# Nanobody designs against PrtN

A loop proline sat at the centre of the modelled site on PrtN, the pyocin activator protein from Acinetobacter. Beside it ran a helix bearing acidic side chains and several isoleucines. All structures here were predicted, and each outcome came from a calculated interface score, with no experiment behind it.

Target sequence: MLTDLTTSDYLFLKYRSVHIKLEDVVKEYYPNLNKENMLTRARQQRFPFTCFRIDESQKGAFFVNLHELAEVIDDIYRIQYSIFQNKVQKAIKAS

Starting nanobody: QVQLQESGGGLVQPGGSLRLSCAASGTGSIIYSPGWYRQAPGKERELVASIFSSGRTNYAESVEGRFTISRDNVKNTLYLQMNSLKPEDTAMYYCRDRLRGSWGQGTQVTVSS

Predicted starting complex, target first:
Amino acid sequence: MLTDLTTSDYLFLKYRSVHIKLEDVVKEYYPNLNKENMLTRARQQRFPFTCFRIDESQKGAFFVNLHELAEVIDDIYRIQYSIFQNKVQKAIKAS
Amino acid sequence: QVQLQESGGGLVQPGGSLRLSCAASGTGSIIYSPGWYRQAPGKERELVASIFSSGRTNYAESVEGRFTISRDNVKNTLYLQMNSLKPEDTAMYYCRDRLRGSWGQGTQVTVSS
């Protein structure tokens, strides 16, 4: 059970939706980004995932696809782990 | 830091085709959450196409059906096939790693008779 769940499986358990409100994603993963800047970044498509509106009655609300978010989270970890490994190797060689 | 280099731009007649390429270099030559953007004179830079490792693609409405984004994971190269080009497609085209925020220097596409 513990080792077989994907990132998207965990995100689904957390958000219980295939499309997640951008505000909820930002509150979790970009906690210092205020609402005005969040909306500007979304309109400019500057997030690493697609920001879109599902229906016009939800003016101002952006959503993020669960699977795109999962891919971004995994990529962030992959990059950060590589940076960590390089720092560890430099520290070992310097000692 | 990844470095991105676009190529394949040029002058083409309306209705013509071009294929843009974006090569990544530097440590870890992978382009994360890649996208093509364009900027016409006097306009803001806009996202034209994006692709994810799942194969999911997204296109601006203005280019859907005419442009195709693809990638070659062996060469770490991003492509934009542009068909049925129109004068309004004239712009500087940029490749971007949307996760790192990195931009290429751009390649000019000019559609003129």
């Amino acid at each position: 059970m513990l080792t077989d769940l994907t990132t998207s499986d965990y995100l689904f358990l957390k958000y219980r939706s295939v499309h997640i409100k951008l505000e909820d994603v930002v509150k979790e993963y970009y906690p210092n980004l205020n609402k005005e800047n969040m909306l500007t970044r979304a309109r400019q498509q500057r997030f690493p995932f697609t920001c879109f509106r599902i229906d016009e009655s939800q003016k101002g609300a952006f959503f993020v696809n669960l699977h795109e978010l999962a891919e971004v989270i995994d990529d962030i970890y992959r990059i950060q782990y590589s940076i960590f490994q390089n720092k560890v190797q430099k520290a070992i060689k310097a000692s | 830091q990844v470095q991105l280099q676009e190529s394949g731009g040029g002058l083409v007649q309306p209705g013509g085709s071009l294929r843009l390429s974006c090569a990544a270099s530097g440590t870890g030559s992978i382009i994360y959450s890649p996208g093509w953007y364009r900027q016409a004179p006097g306009k803001e830079r806009e996202l034209v196409a994006s692709i994810f490792s799942s194969g999911r693609t997204n296109y601006a409405e203005s280019v859907e059906g005419r442009f195709t984004i693809s990638r070659d994971n062996v060469k770490n190269t991003l492509y934009l096939q542009m068909n049925s080009l129109k004068p309004e497609d004239t712009a500087m085209y940029y490749c971007r790693d949307r996760l790192r925020g990195s931009w290429g220097q751009g390649t000019q596409v000019t559609v003129s008779s």

Numbering ran sequentially along each chain, without an antibody scheme. The site comprised the target loop around P48 (Q45 to T50) and the helix carrying E68, E71, D75, I79 and I83. A script chose swaps in the binder and applied them to the parent, meaning the best design so far.

## 1. S53V + R56Q

S53V + R56Q was far inferior to the starting design by the score. In CDR2, S53 had hydrogen-bonded to target E71, and R56 had formed a salt bridge with target E68. The variant had no reliable pose. Losing the hydroxyl, the positive charge or both may have hurt against this acidic patch.

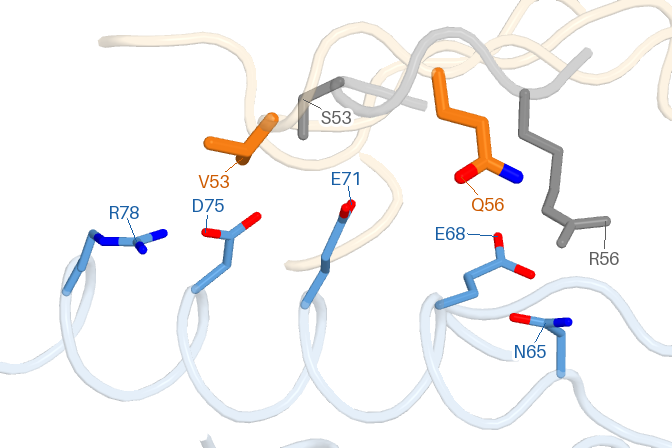
S53V + R56Q near target E68, E71 and D75, with old side chains gray, new ones orange and target residues blue. Throughout, dashed lines are the polar contacts of just the one model drawn; a bond that most other predictions lack is treated as absent in the text.

## 2. S53T + N58K

By the score, S53T + N58K was also greatly inferior. Threonine kept a hydroxyl for target E71 but added a methyl group, while lysine replaced the CDR2 asparagine that had hydrogen-bonded to target T50. The binder's placement became uncertain, and neither swap could be blamed alone.

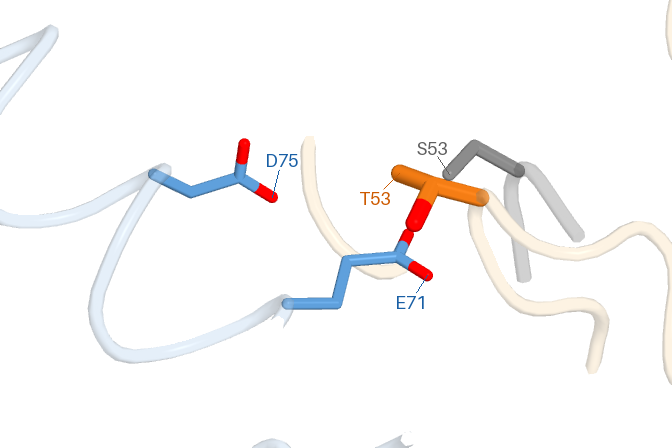
S53T laid onto the parent's pose, beside target E71 and D75.

## 3. R98S

R98S alone scored as far inferior. R98, in CDR3, had rested against target P48, and the variant could not be placed confidently. Serine was probably too short to cover the proline ring.

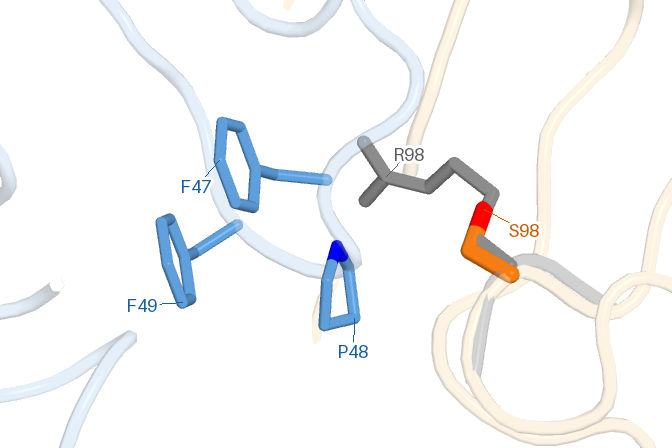
R98S overlaid on the parent's pose, with target F47, P48 and F49.

## 4. R100K

The score rated R100K far inferior. R100, in CDR3, had only grazed target I79, and lysine preserved its charge, yet no dependable pose emerged. That light contact did not explain so large a loss.

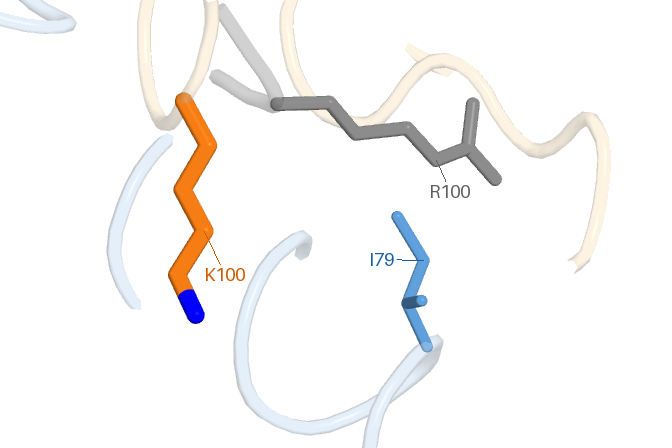
R100K next to target I79.

## 5. R96T

R96T was inferior by the score. The swap removed a CDR3 positive charge close to target R46, which might have relieved repulsion, but the pose became uncertain. The arginine may have helped shape CDR3 in a way threonine could not.

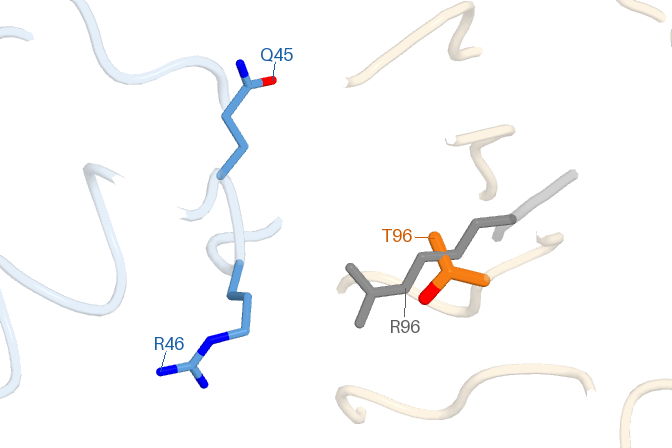
R96T near target Q45 and R46.

## 6. L99E

L99E gave a far inferior score. From CDR3, L99 had touched both parts of the site: target P48 in the loop, and D75, I76 and I79 on the helix. No convincing complex was predicted, plausibly because glutamate put a charge among nonpolar side chains and beside an aspartate.

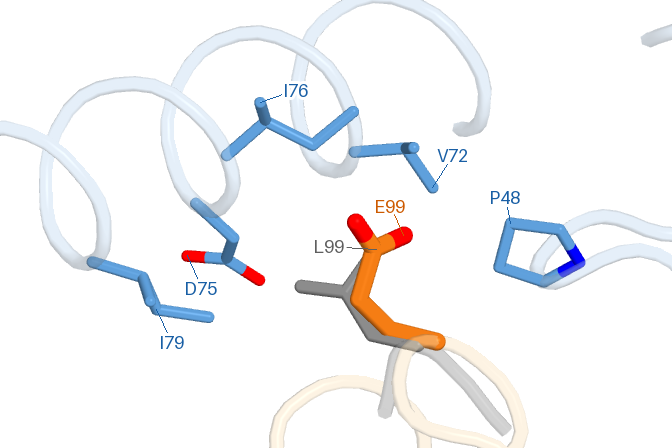
L99E placed on the parent's pose, among target P48, V72, D75, I76 and I79.

## 7. G28I + S29A

G28I + S29A was superior by the score and became the parent. Neither CDR1 position had made steady contact before. Now I28 lay against target I83, while A29 remained free, and binder R96 gained a hydrogen bond to the backbone of target R46. The added hydrophobic contact was a likely contributor, although the swaps were not tested separately.

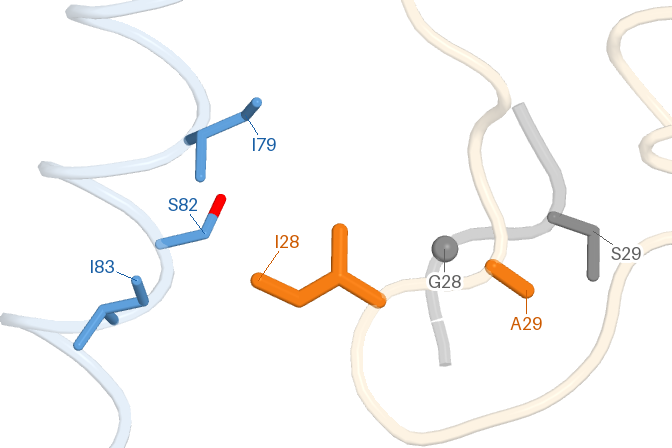
G28I + S29A with target I79, S82 and I83.

## 8. R98M

Against the new parent, R98M was far inferior by the score. Methionine offered a long nonpolar chain for target P48, but the pose was unreliable. Since serine had also failed here, arginine's charge or hydrogen-bonding tip probably mattered beyond simple packing.

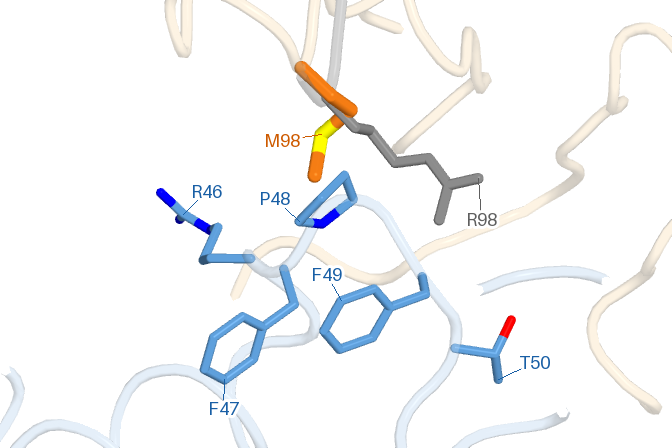
R98M superimposed on the parent's pose, along target R46 to T50.

## 9. Y32W

Y32W proved greatly inferior by the score. Y32, in CDR1, had lain against target D75 and I79. The variant had no trustworthy placement, perhaps because the larger indole did not fit against the helix.

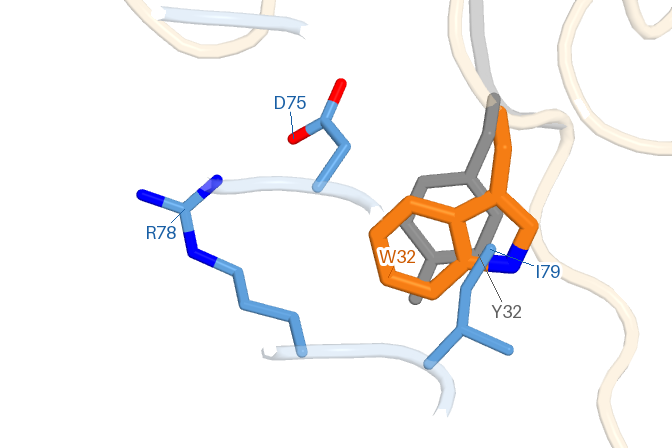
Y32W beside target D75, R78 and I79.

## 10. S33K + R96S

S33K + R96S scored as far inferior. S33, in CDR1, had touched target P48, while R96 had packed against target R46 and bonded to its backbone. The pose was unresolved. Crowding by lysine, loss of the arginine's contacts or both could have been responsible.

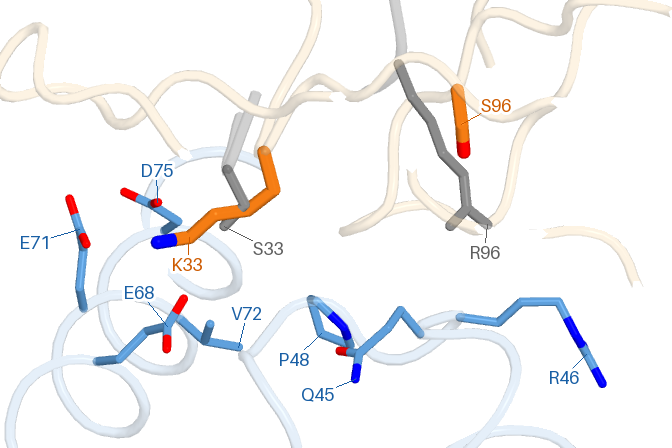
S33K + R96S with target residues including R46, P48, E71 and D75.

## 11. I31L

The score rated I31L superior, and it was carried forward. Neither side chain at this CDR1 position contacted the target steadily. Elsewhere, binder Y32 gained contact with target R78, binder S53 traded its hydrogen bonds to target E71 for bonding to D75, and binder S33 left target P48. The benefit seemed indirect, perhaps arising from loop shape.

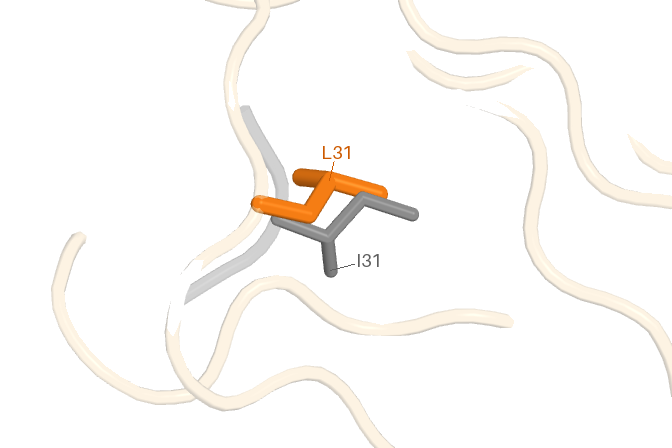
I31L, with no target residue close enough to be drawn.

## 12. I28M + R56M

I28M + R56M was far inferior by the score. Like I28, M28 touched target S82 and I83. M56 lay against target E71 but lacked arginine's salt bridges to E68 and E71. Framework residues Y37 and L47 lost target Q45, and binder S54 lost its bond to E71, although binder Y32, S33 and S53 gained helix contacts. The missing charge was the likelier cause, but was not isolated.

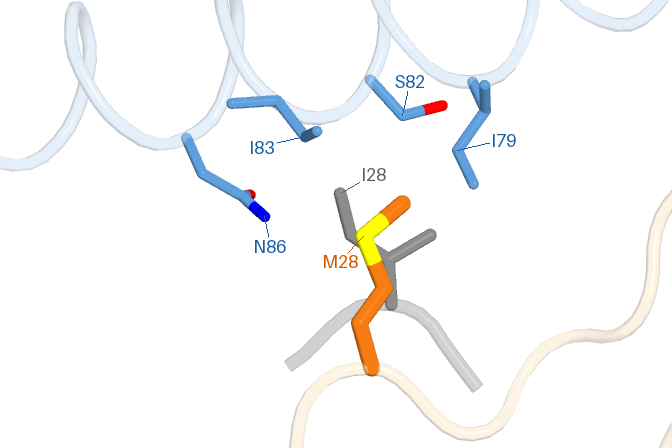
I28M near target I79, S82, I83 and N86.

## 13. F52M

F52M scored about level with the parent and was not kept. In CDR2, F52 had touched target E68, whereas the flexible methionine reached E71 as well. Hydrogen bonds appeared from the binder's S53 backbone to target E71 and from binder R56 to target N65. These extra contacts brought no clear advantage.

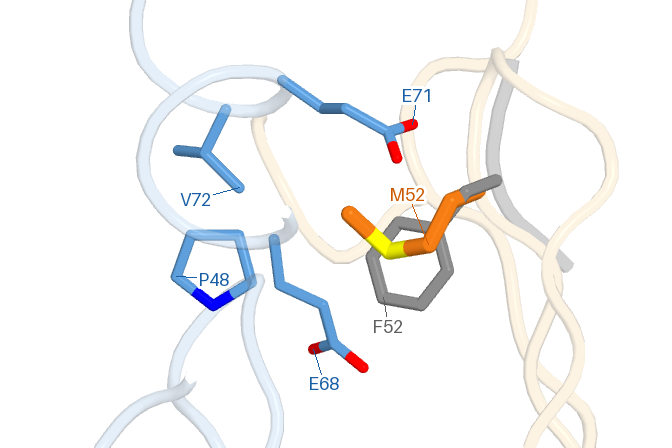
F52M among target P48, E68, E71 and V72.

## 14. Y32I + R56S

By the score, Y32I + R56S was greatly inferior. It removed both the ring lying on target D75, R78 and I79 and the charge paired with target E68 and E71. The prediction settled on no firm pose, and either loss could have accounted for that.

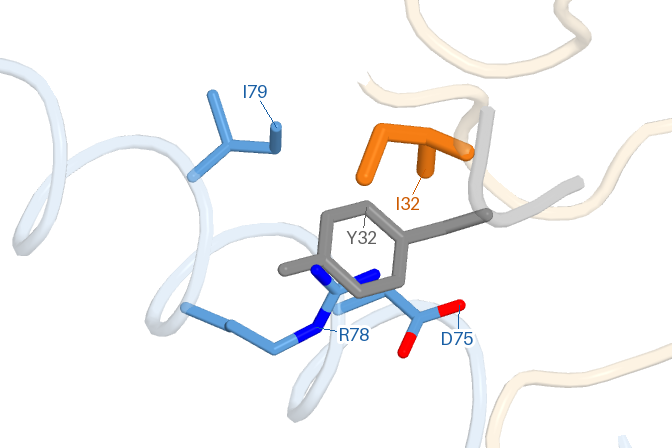
Y32I beside target D75, R78 and I79.

## 15. P34A

P34A earned a superior score and became the parent. Neither proline nor alanine at this CDR1 position made steady target contact. However, binder S53 regained its hydrogen bonds to target E71, and binder R98 bonded to the backbone of target Q45. Removing proline's backbone constraint may have let neighbouring residues settle better.

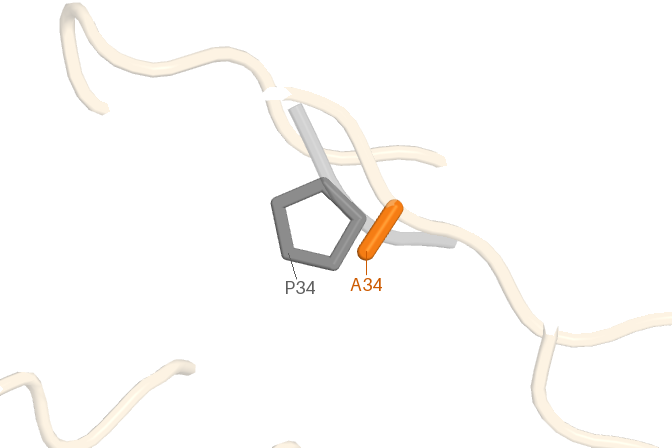
P34A, with no target residue near enough to show.

## 16. I30T + F52M

I30T + F52M was superior by the score, and both swaps were kept. Position 30, in CDR1, had no steady contact before or after, while M52 again added target E71 to the contact with E68. Binder S33 returned to target P48, and the binder's S53 backbone lost its bond to E71. F52M had been neutral on an earlier parent, so the gain may have come from I30T, the pairing or the presence of A34.

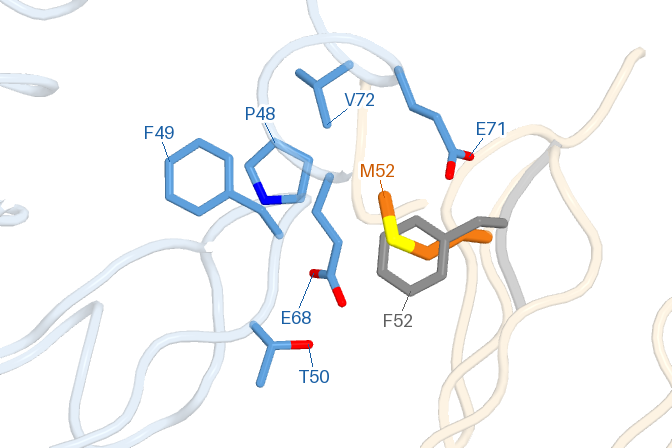
F52M with target residues including P48, T50, E68 and E71.

## The resulting nanobody

The best design carried G28I + S29A + I30T + I31L + P34A + F52M. It was far superior to the start by the score, and its interface was predicted with confidence.

Final sequence: QVQLQESGGGLVQPGGSLRLSCAASGTIATLYSAGWYRQAPGKERELVASIMSSGRTNYAESVEGRFTISRDNVKNTLYLQMNSLKPEDTAMYYCRDRLRGSWGQGTQVTVSS

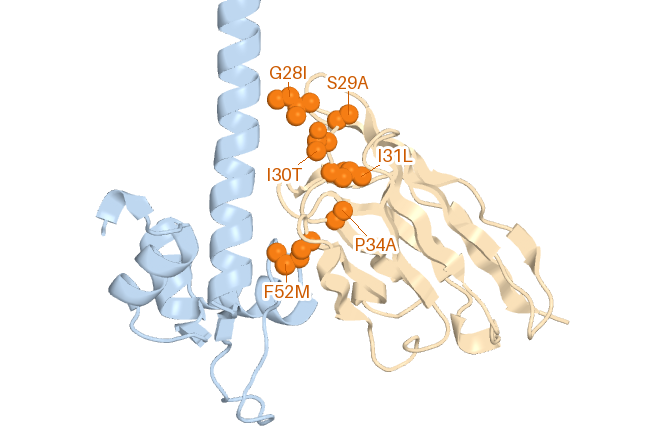
The whole final complex, with the target pale blue, the binder pale orange and side chains that differ from the start as orange spheres.

## What the predictions favored

Along the target helix, the predictions favored nonpolar and aromatic packing. Binder L99 bridged target P48 and the surface around V72, I76 and I79, binder Y32 covered target D75, R78 and I79, and binder I28 extended the interface to target S82 and I83.

For the acidic patch, they favored hydrogen-bond donors and a positive charge in CDR2. Binder S53 and S54 bonded to target E71, S53 also reached target D75, and binder R56 paired with target E68. Binder position 52 accepted phenylalanine or methionine.

At the target loop, they favored arginine at binder positions 96 and 98, where it combined packing with hydrogen bonds to the target backbone. Binder S33, Y37, L47 and N58 completed that side of the interface.

The swaps to avoid were an acid at binder position 99, tryptophan at 32, and replacement of R96, R98 or R100, even where the arginine looked repulsive or peripheral. Changes at binder S33, S53, R56 and N58 also fared badly, though they were tried only in pairs. Overall, the predictions favored preserving the polar contacts and central packing while varying CDR1 positions that had no steady target contact, since every superior design included such a swap.